# An antibody Fv against a PTS sugar transporter subunit

The surface this binder covers is built mostly from helices and their adjoining loops, and it mixes nonpolar side chains with charged and polar ones. It belongs to subunit IIB of a Mycoplasma PTS sugar transporter. Every structure and every change in binding described here comes from computational prediction, with nothing measured in a laboratory.

Target sequence: MMKILLACSAGMSTSLLERSLNEHMKENGITGLAEAHDSGKAKQIFEDFDIVLLGPQVKFMLRDFQKLVGDKPVAVISPADYAMARADKVFEFAKEILKGGE

Starting Fv: VH: QVQLQQSGAELVRPGTSVKVSCKASGYTFTDFLIQWIKQRPGQGLEWIGVIAALVDYIDYNANFKGKATLTADKSSSIVYMQLSSLTSDDSAVYFCARTDREKKFAMDYWGQGTTLTVSS VL: DVVMTQTPLSLPVSLGDQASISCSSSQSVQNRYGYNFLHWYLQKPGQSPKLLIYKASDRASGVPDRFSGSGSGTYFTLKISRVEAEDLGVYFCSQYLHSPATFGGGTKLEIK

HC and LC mark the binder's heavy and light chains, each numbered sequentially. At the start, HC V55, HC Y57, HC F105 and LC Y96 cover a largely nonpolar patch around target P79, A83 and M84, while HC D31 and F32 rest against target M12. HC R101 and E102 reach target S13, L16 and R19, and LC Y33 and Y35 meet target E23, H24 and E27.

Each round modifies the baseline, the best design so far, and is compared with it.

## The heavy chain near target A83

What does HC R101M, in CDR-H3, do to binding? Predicted binding is greatly reduced. The arginine hydrogen-bonds to target S13 and the backbone of A83, and lies against S13 and L16. Methionine cannot donate those bonds, which may explain the loss, but the variant cannot be placed reliably on the target.

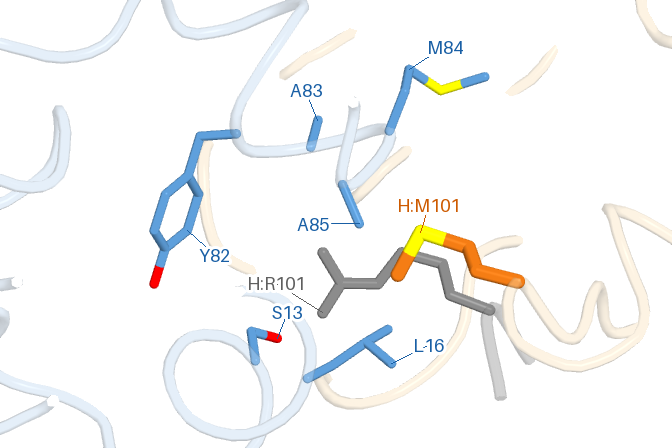
HC R101M, with the old side chain gray, the new one orange, and target S13, L16, Y82, A83, M84 and A85 blue. The close-ups each come from a single predicted structure, whose polar contacts are dashed; only those that persist from model to model count as bonds in the text.

How does HC L33W fare in CDR-H1? It is expected to hurt badly. The leucine only grazes target A83 and M84. There may be too little room for tryptophan, though the variant's binding position is too uncertain to confirm a clash.

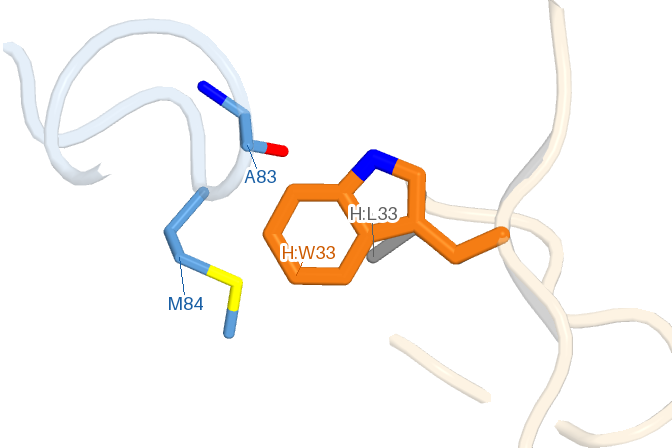
HC L33W laid onto the earlier design's pose, beside target A83 and M84.

## The tyrosines of CDR-L1 and CDR-H2

What happens when LC Y33F and Y35S are combined in CDR-L1? Predicted binding is sharply reduced. LC Y33 hydrogen-bonds to target H24, and LC Y35 to target E23. The substitutions remove the first tyrosine's hydroxyl and the second's ring, and no dependable model of the complex emerges.

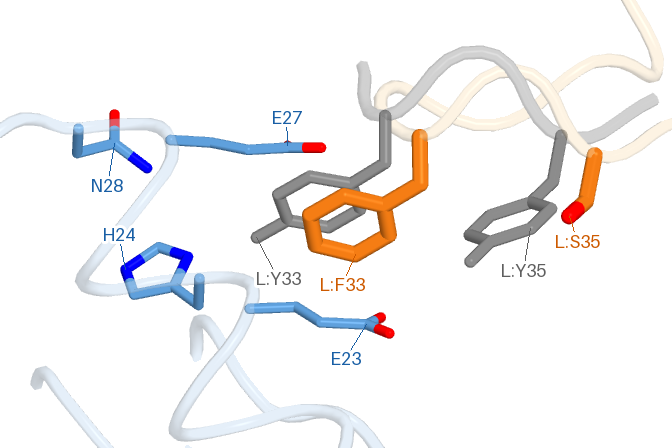
LC Y33F and Y35S with target E23, H24, E27 and N28.

And LC Y35S alone? This too is expected to hurt greatly. Tyrosine both leans on and hydrogen-bonds to target E23, whereas serine keeps no steady contact, probably because its hydroxyl cannot reach. This substitution could account for the previous round's loss by itself.

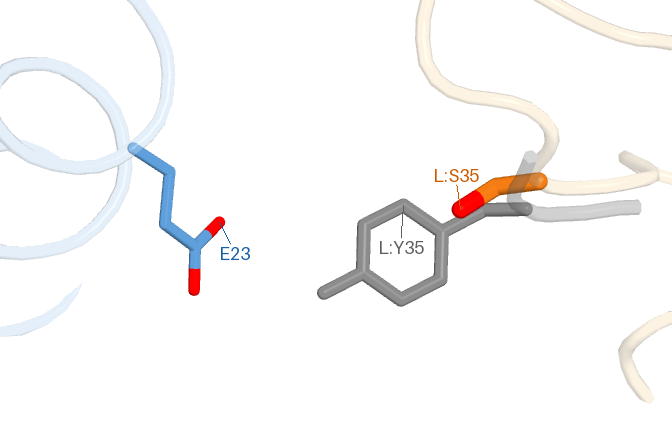
LC Y35S beside target E23.

What follows from HC Y57F in CDR-H2? Predicted binding is reduced. Either ring covers target P79, A80, A83 and M84, so the contacts do not explain the difference. The hydroxyl appears to contribute something beyond that packing.

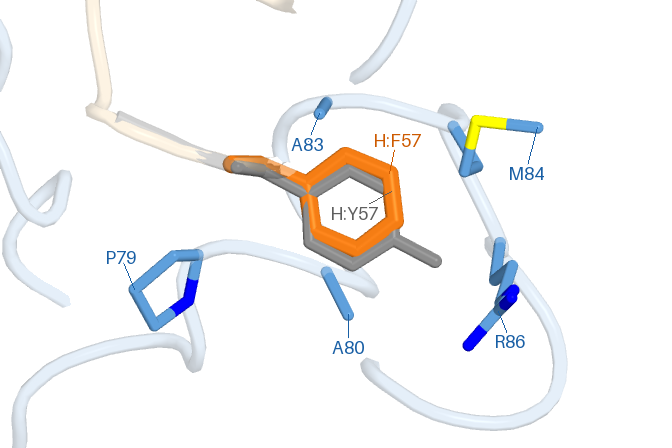
HC Y57F with target P79, A80, A83, M84 and R86.

Back in CDR-L1, does LC Y33S alter anything? Predicted binding is essentially unchanged, and the starting design remains the baseline. The tyrosine's bond to target H24 and its packing against H24 and E27 give way to a serine hydrogen bond with target E27, which may compensate.

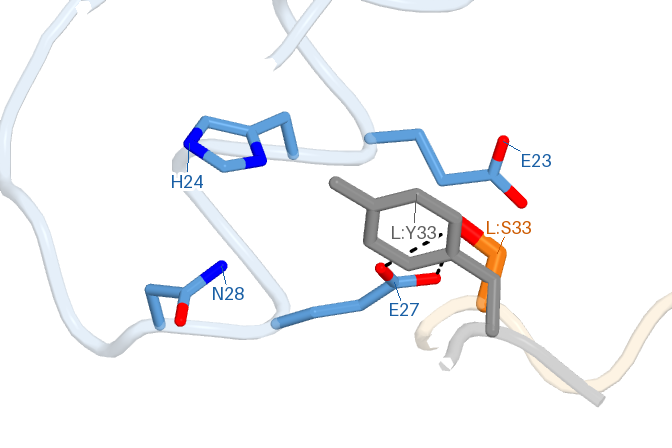
LC Y33S with target E23, H24, E27 and N28.

## Around target Y82 and R19

What is the effect of HC A52F in CDR-H2? Predicted binding is improved, and this design becomes the baseline. Alanine just brushes target A83, while phenylalanine settles against both Y82 and A83, although HC V55 loses its own contact with A83. The ring plausibly fills spare room and buries more nonpolar surface.

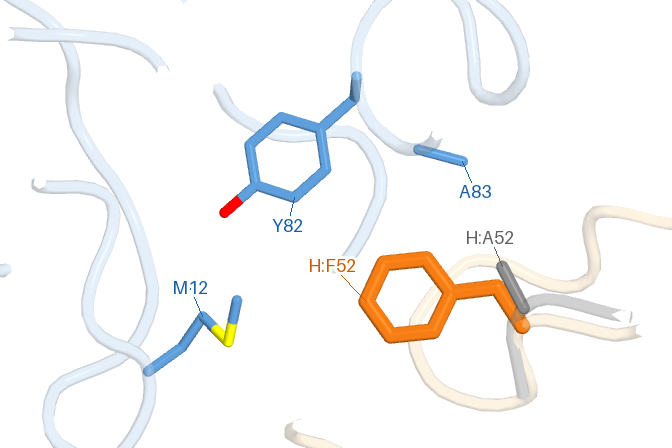
HC A52F with target M12, Y82 and A83.

How does the CDR-H3 charge reversal HC K104E turn out? It leaves predicted binding about level and is not kept. Lysine has no steady partner, whereas glutamate forms a salt bridge with target R19. However, HC E102 gives up its own bridge to R19 and meets target T14 and the S15 backbone instead. HC R101 trades target L16 for Y82, and HC Y57 loses target P79. Gains and losses seem to cancel.

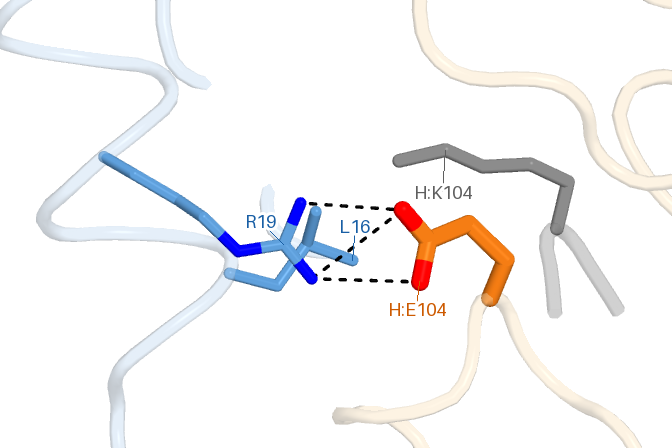
HC K104E with target L16 and R19.

## Across CDR-L1, CDR-H1 and CDR-H2

Suppose CDR-L1 takes LC Y33F and Y35F together: what then? The pair is expected to hurt severely. LC F33 still lies against target H24 and E27 but cannot hydrogen-bond, and LC R32 picks up a bond to H24. LC F35 loses hold of target E23 altogether. Since position 33 tolerates serine, the missing hydroxyl at 35 is the likelier cause, though this round does not isolate it.

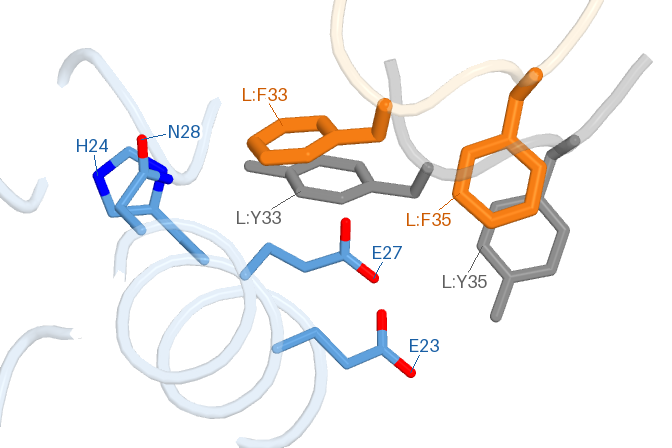
LC Y33F and Y35F with target E23, H24, E27 and N28.

What does the extra carbon of HC V55I do in CDR-H2? It reduces predicted binding. Isoleucine retains valine's contacts with target P56, P79 and Y82 and adds Q57 and A83, while HC R101 gains a bond to the target S13 backbone. These gains do not explain the result; perhaps the larger side chain crowds the site.

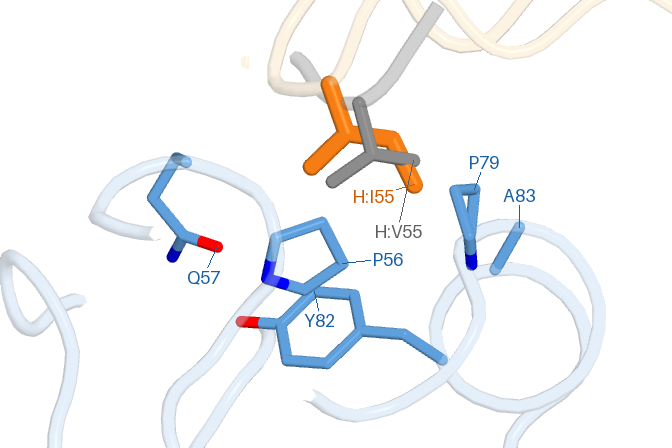
HC V55I with target P56, Q57, P79, Y82 and A83.

How do HC F32Y in CDR-H1 and LC H98Y in CDR-L3 fare together? Predicted binding hardly moves, and neither is kept. HC F32 has no steady contact in this baseline, while its replacement touches target M12, and HC R101 gains a bond to the target S13 backbone. LC position 98 stays disengaged. The added contacts apparently bring little net benefit.

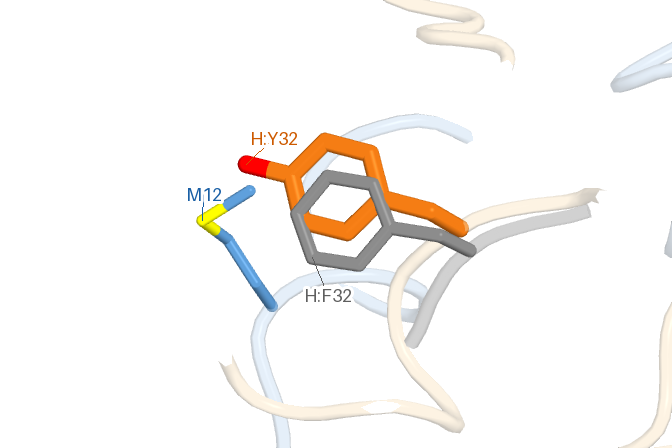
HC F32Y beside target M12.

What about HC Y57V with LC Y35W? Predicted binding is greatly reduced, and the model cannot settle where the binder sits. Valine may be too small to cover target P79, A80, A83 and M84, and tryptophan may not reproduce tyrosine's bond to target E23. Either or both could be responsible.

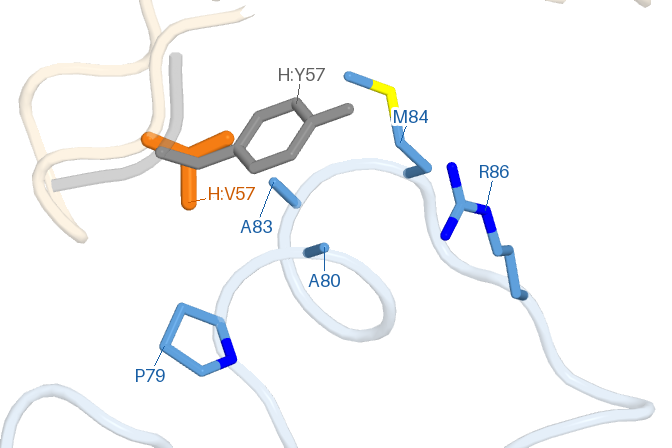
HC Y57V with target P79, A80, A83, M84 and R86.

Where do HC T30V in CDR-H1 and HC L54V in CDR-H2 lead? Predicted binding is about the same, so the baseline stands. Position 30 has no lasting contact before or after. At 54, leucine's contact with target M12 gives way to a faint touch on Q57, suggesting that the M12 contact is dispensable.

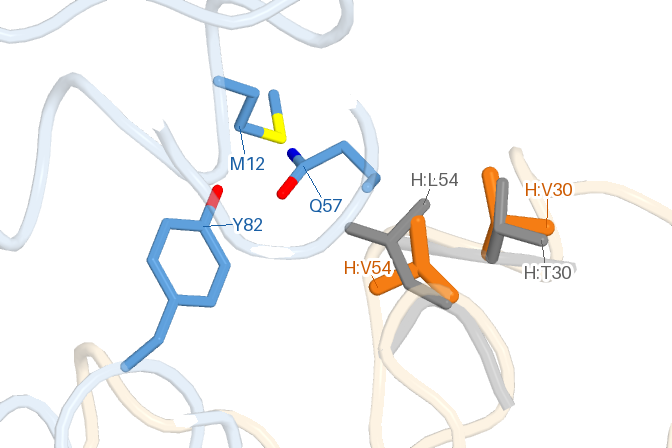
HC L54V and T30V with target M12, Q57 and Y82.

## CDR-H3 and the surrounding loops

What comes of HC F105M in CDR-H3? It is expected to hurt. Both side chains touch target M84, so the partner alone does not explain it. A flat, rigid ring may fit that methionine better than a flexible chain does.

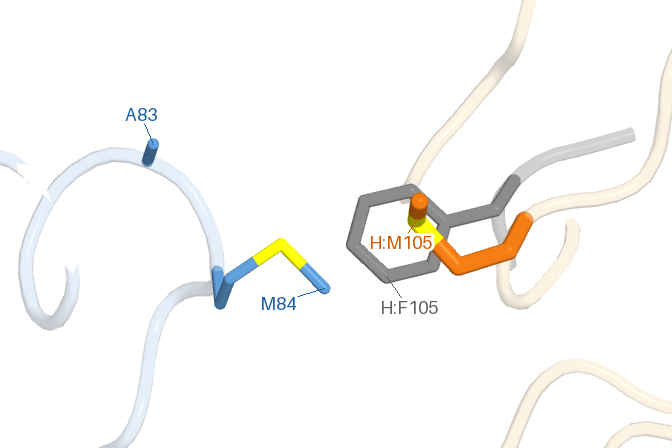
HC F105M with target A83 and M84.

How does the design respond to LC N31D and R32S in CDR-L1? The pair is expected to help, and both join the baseline. Position 31 has no steady target contact in either form, and serine gives up the salt bridge that LC R32 makes with target D88. The contacts therefore do not explain the gain. Altered loop shape or charge might, but neither substitution can be credited alone.

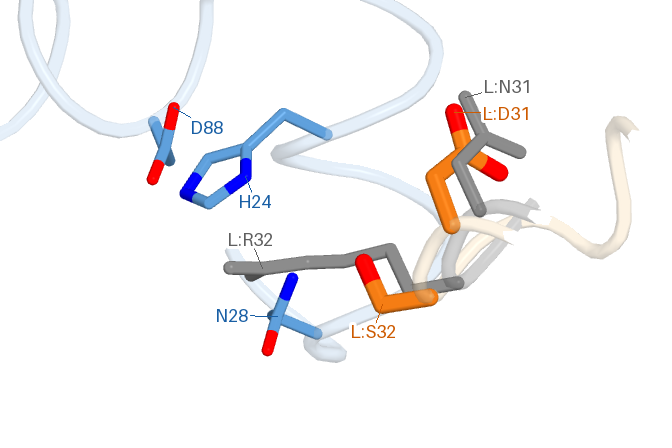
LC R32S and N31D with target H24, N28 and D88.

What if HC L54A in CDR-H2 accompanies HC E102D in CDR-H3? Predicted binding is reduced. HC L54 rests on target Q57 in this baseline, whereas alanine scarcely reaches it, and HC V55 loses Q57 as well. Aspartate preserves the salt bridge to target R19. Thinner packing or a less favorable bridge geometry could be the cause.

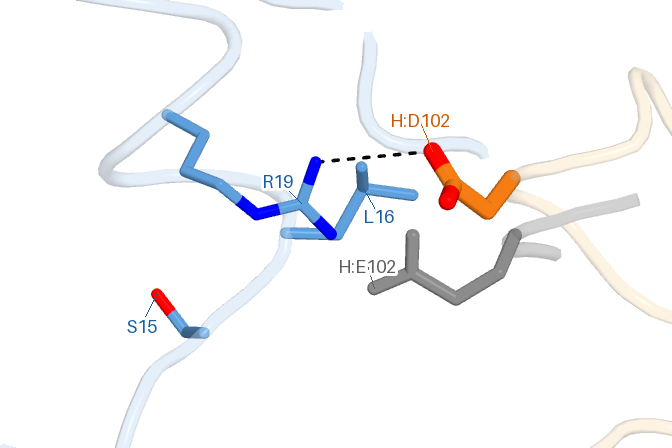
HC E102D with target S15, L16 and R19.

What does HC K104E do on the present baseline? This time predicted binding is sharply reduced. The previously unengaged position again bridges to target R19, and HC E102 gains bonds to target S13 and the S15 backbone. Meanwhile HC V55, Y57 and R101 lose target Q57, P79 and L16, respectively. The baseline differs from the earlier one only by LC N31D and R32S, so context matters; further negative charge may now be harder to accommodate.

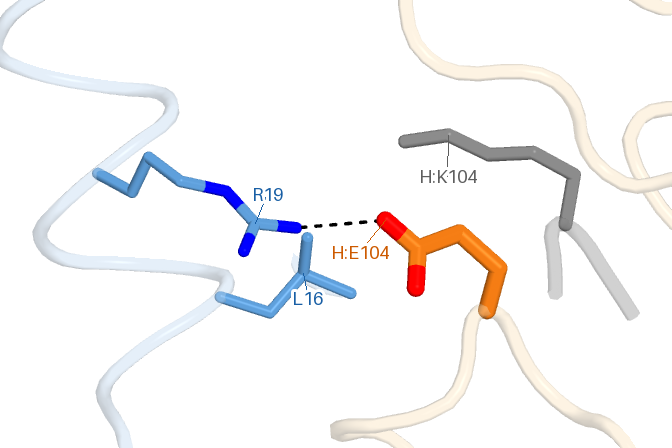
HC K104E beside target L16 and R19.

And HC K104E together with LC F37Y in CDR-L1? The combination is expected to hurt greatly. LC position 37 makes no steady contact either way. HC E104 takes over target R19 from HC E102, which bonds to target S15 and the L16 backbone instead. LC Y35 gains contact with R19, and HC R101 again loses L16. The similar result without LC F37Y points toward HC K104E as the cause.

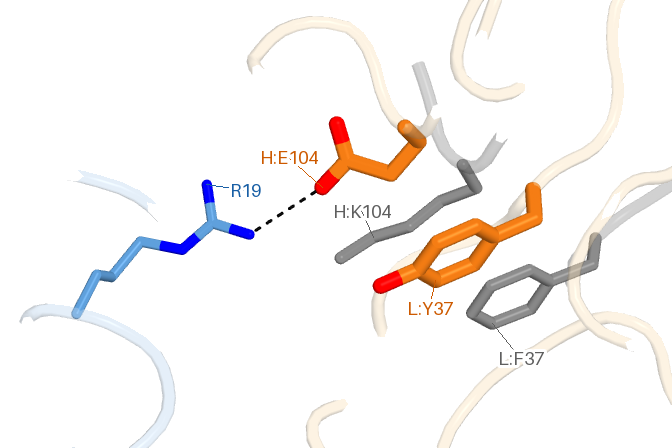
HC K104E and LC F37Y with target R19.

## The whole interface

The best design carries HC A52F, LC N31D and LC R32S, and its predicted binding is greatly improved over the start, with a confidently modelled interface.

Final Fv: VH: QVQLQQSGAELVRPGTSVKVSCKASGYTFTDFLIQWIKQRPGQGLEWIGVIFALVDYIDYNANFKGKATLTADKSSSIVYMQLSSLTSDDSAVYFCARTDREKKFAMDYWGQGTTLTVSS VL: DVVMTQTPLSLPVSLGDQASISCSSSQSVQDSYGYNFLHWYLQKPGQSPKLLIYKASDRASGVPDRFSGSGSGTYFTLKISRVEAEDLGVYFCSQYLHSPATFGGGTKLEIK

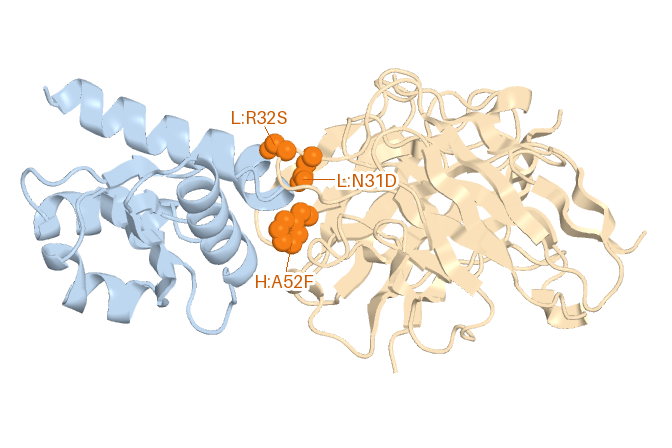
The final complex, with the target pale blue, the binder pale orange, and side chains that differ from the start as orange spheres.

The predictions favor aromatic cover for the target patch from P79 to M84: phenylalanine at HC 52 and 105 and tyrosine at HC 57, with a compact valine at HC 55. On the polar side, they favor arginine at HC 101 against target L16 and the Y82 backbone, and tyrosine at LC 35 for target E23. Glutamate at HC 102 supplies the bridge to target R19. LC D31 and S32 are favored as a pair, while LC 33 tolerates serine in the starting design.

The predictions argue against tryptophan at HC 33, isoleucine at HC 55, shortening HC 54 and 102 together, and a second acidic partner for target R19 at HC 104. They also caution against judging a substitution by its new contacts alone, since neighboring residues can lose theirs in exchange.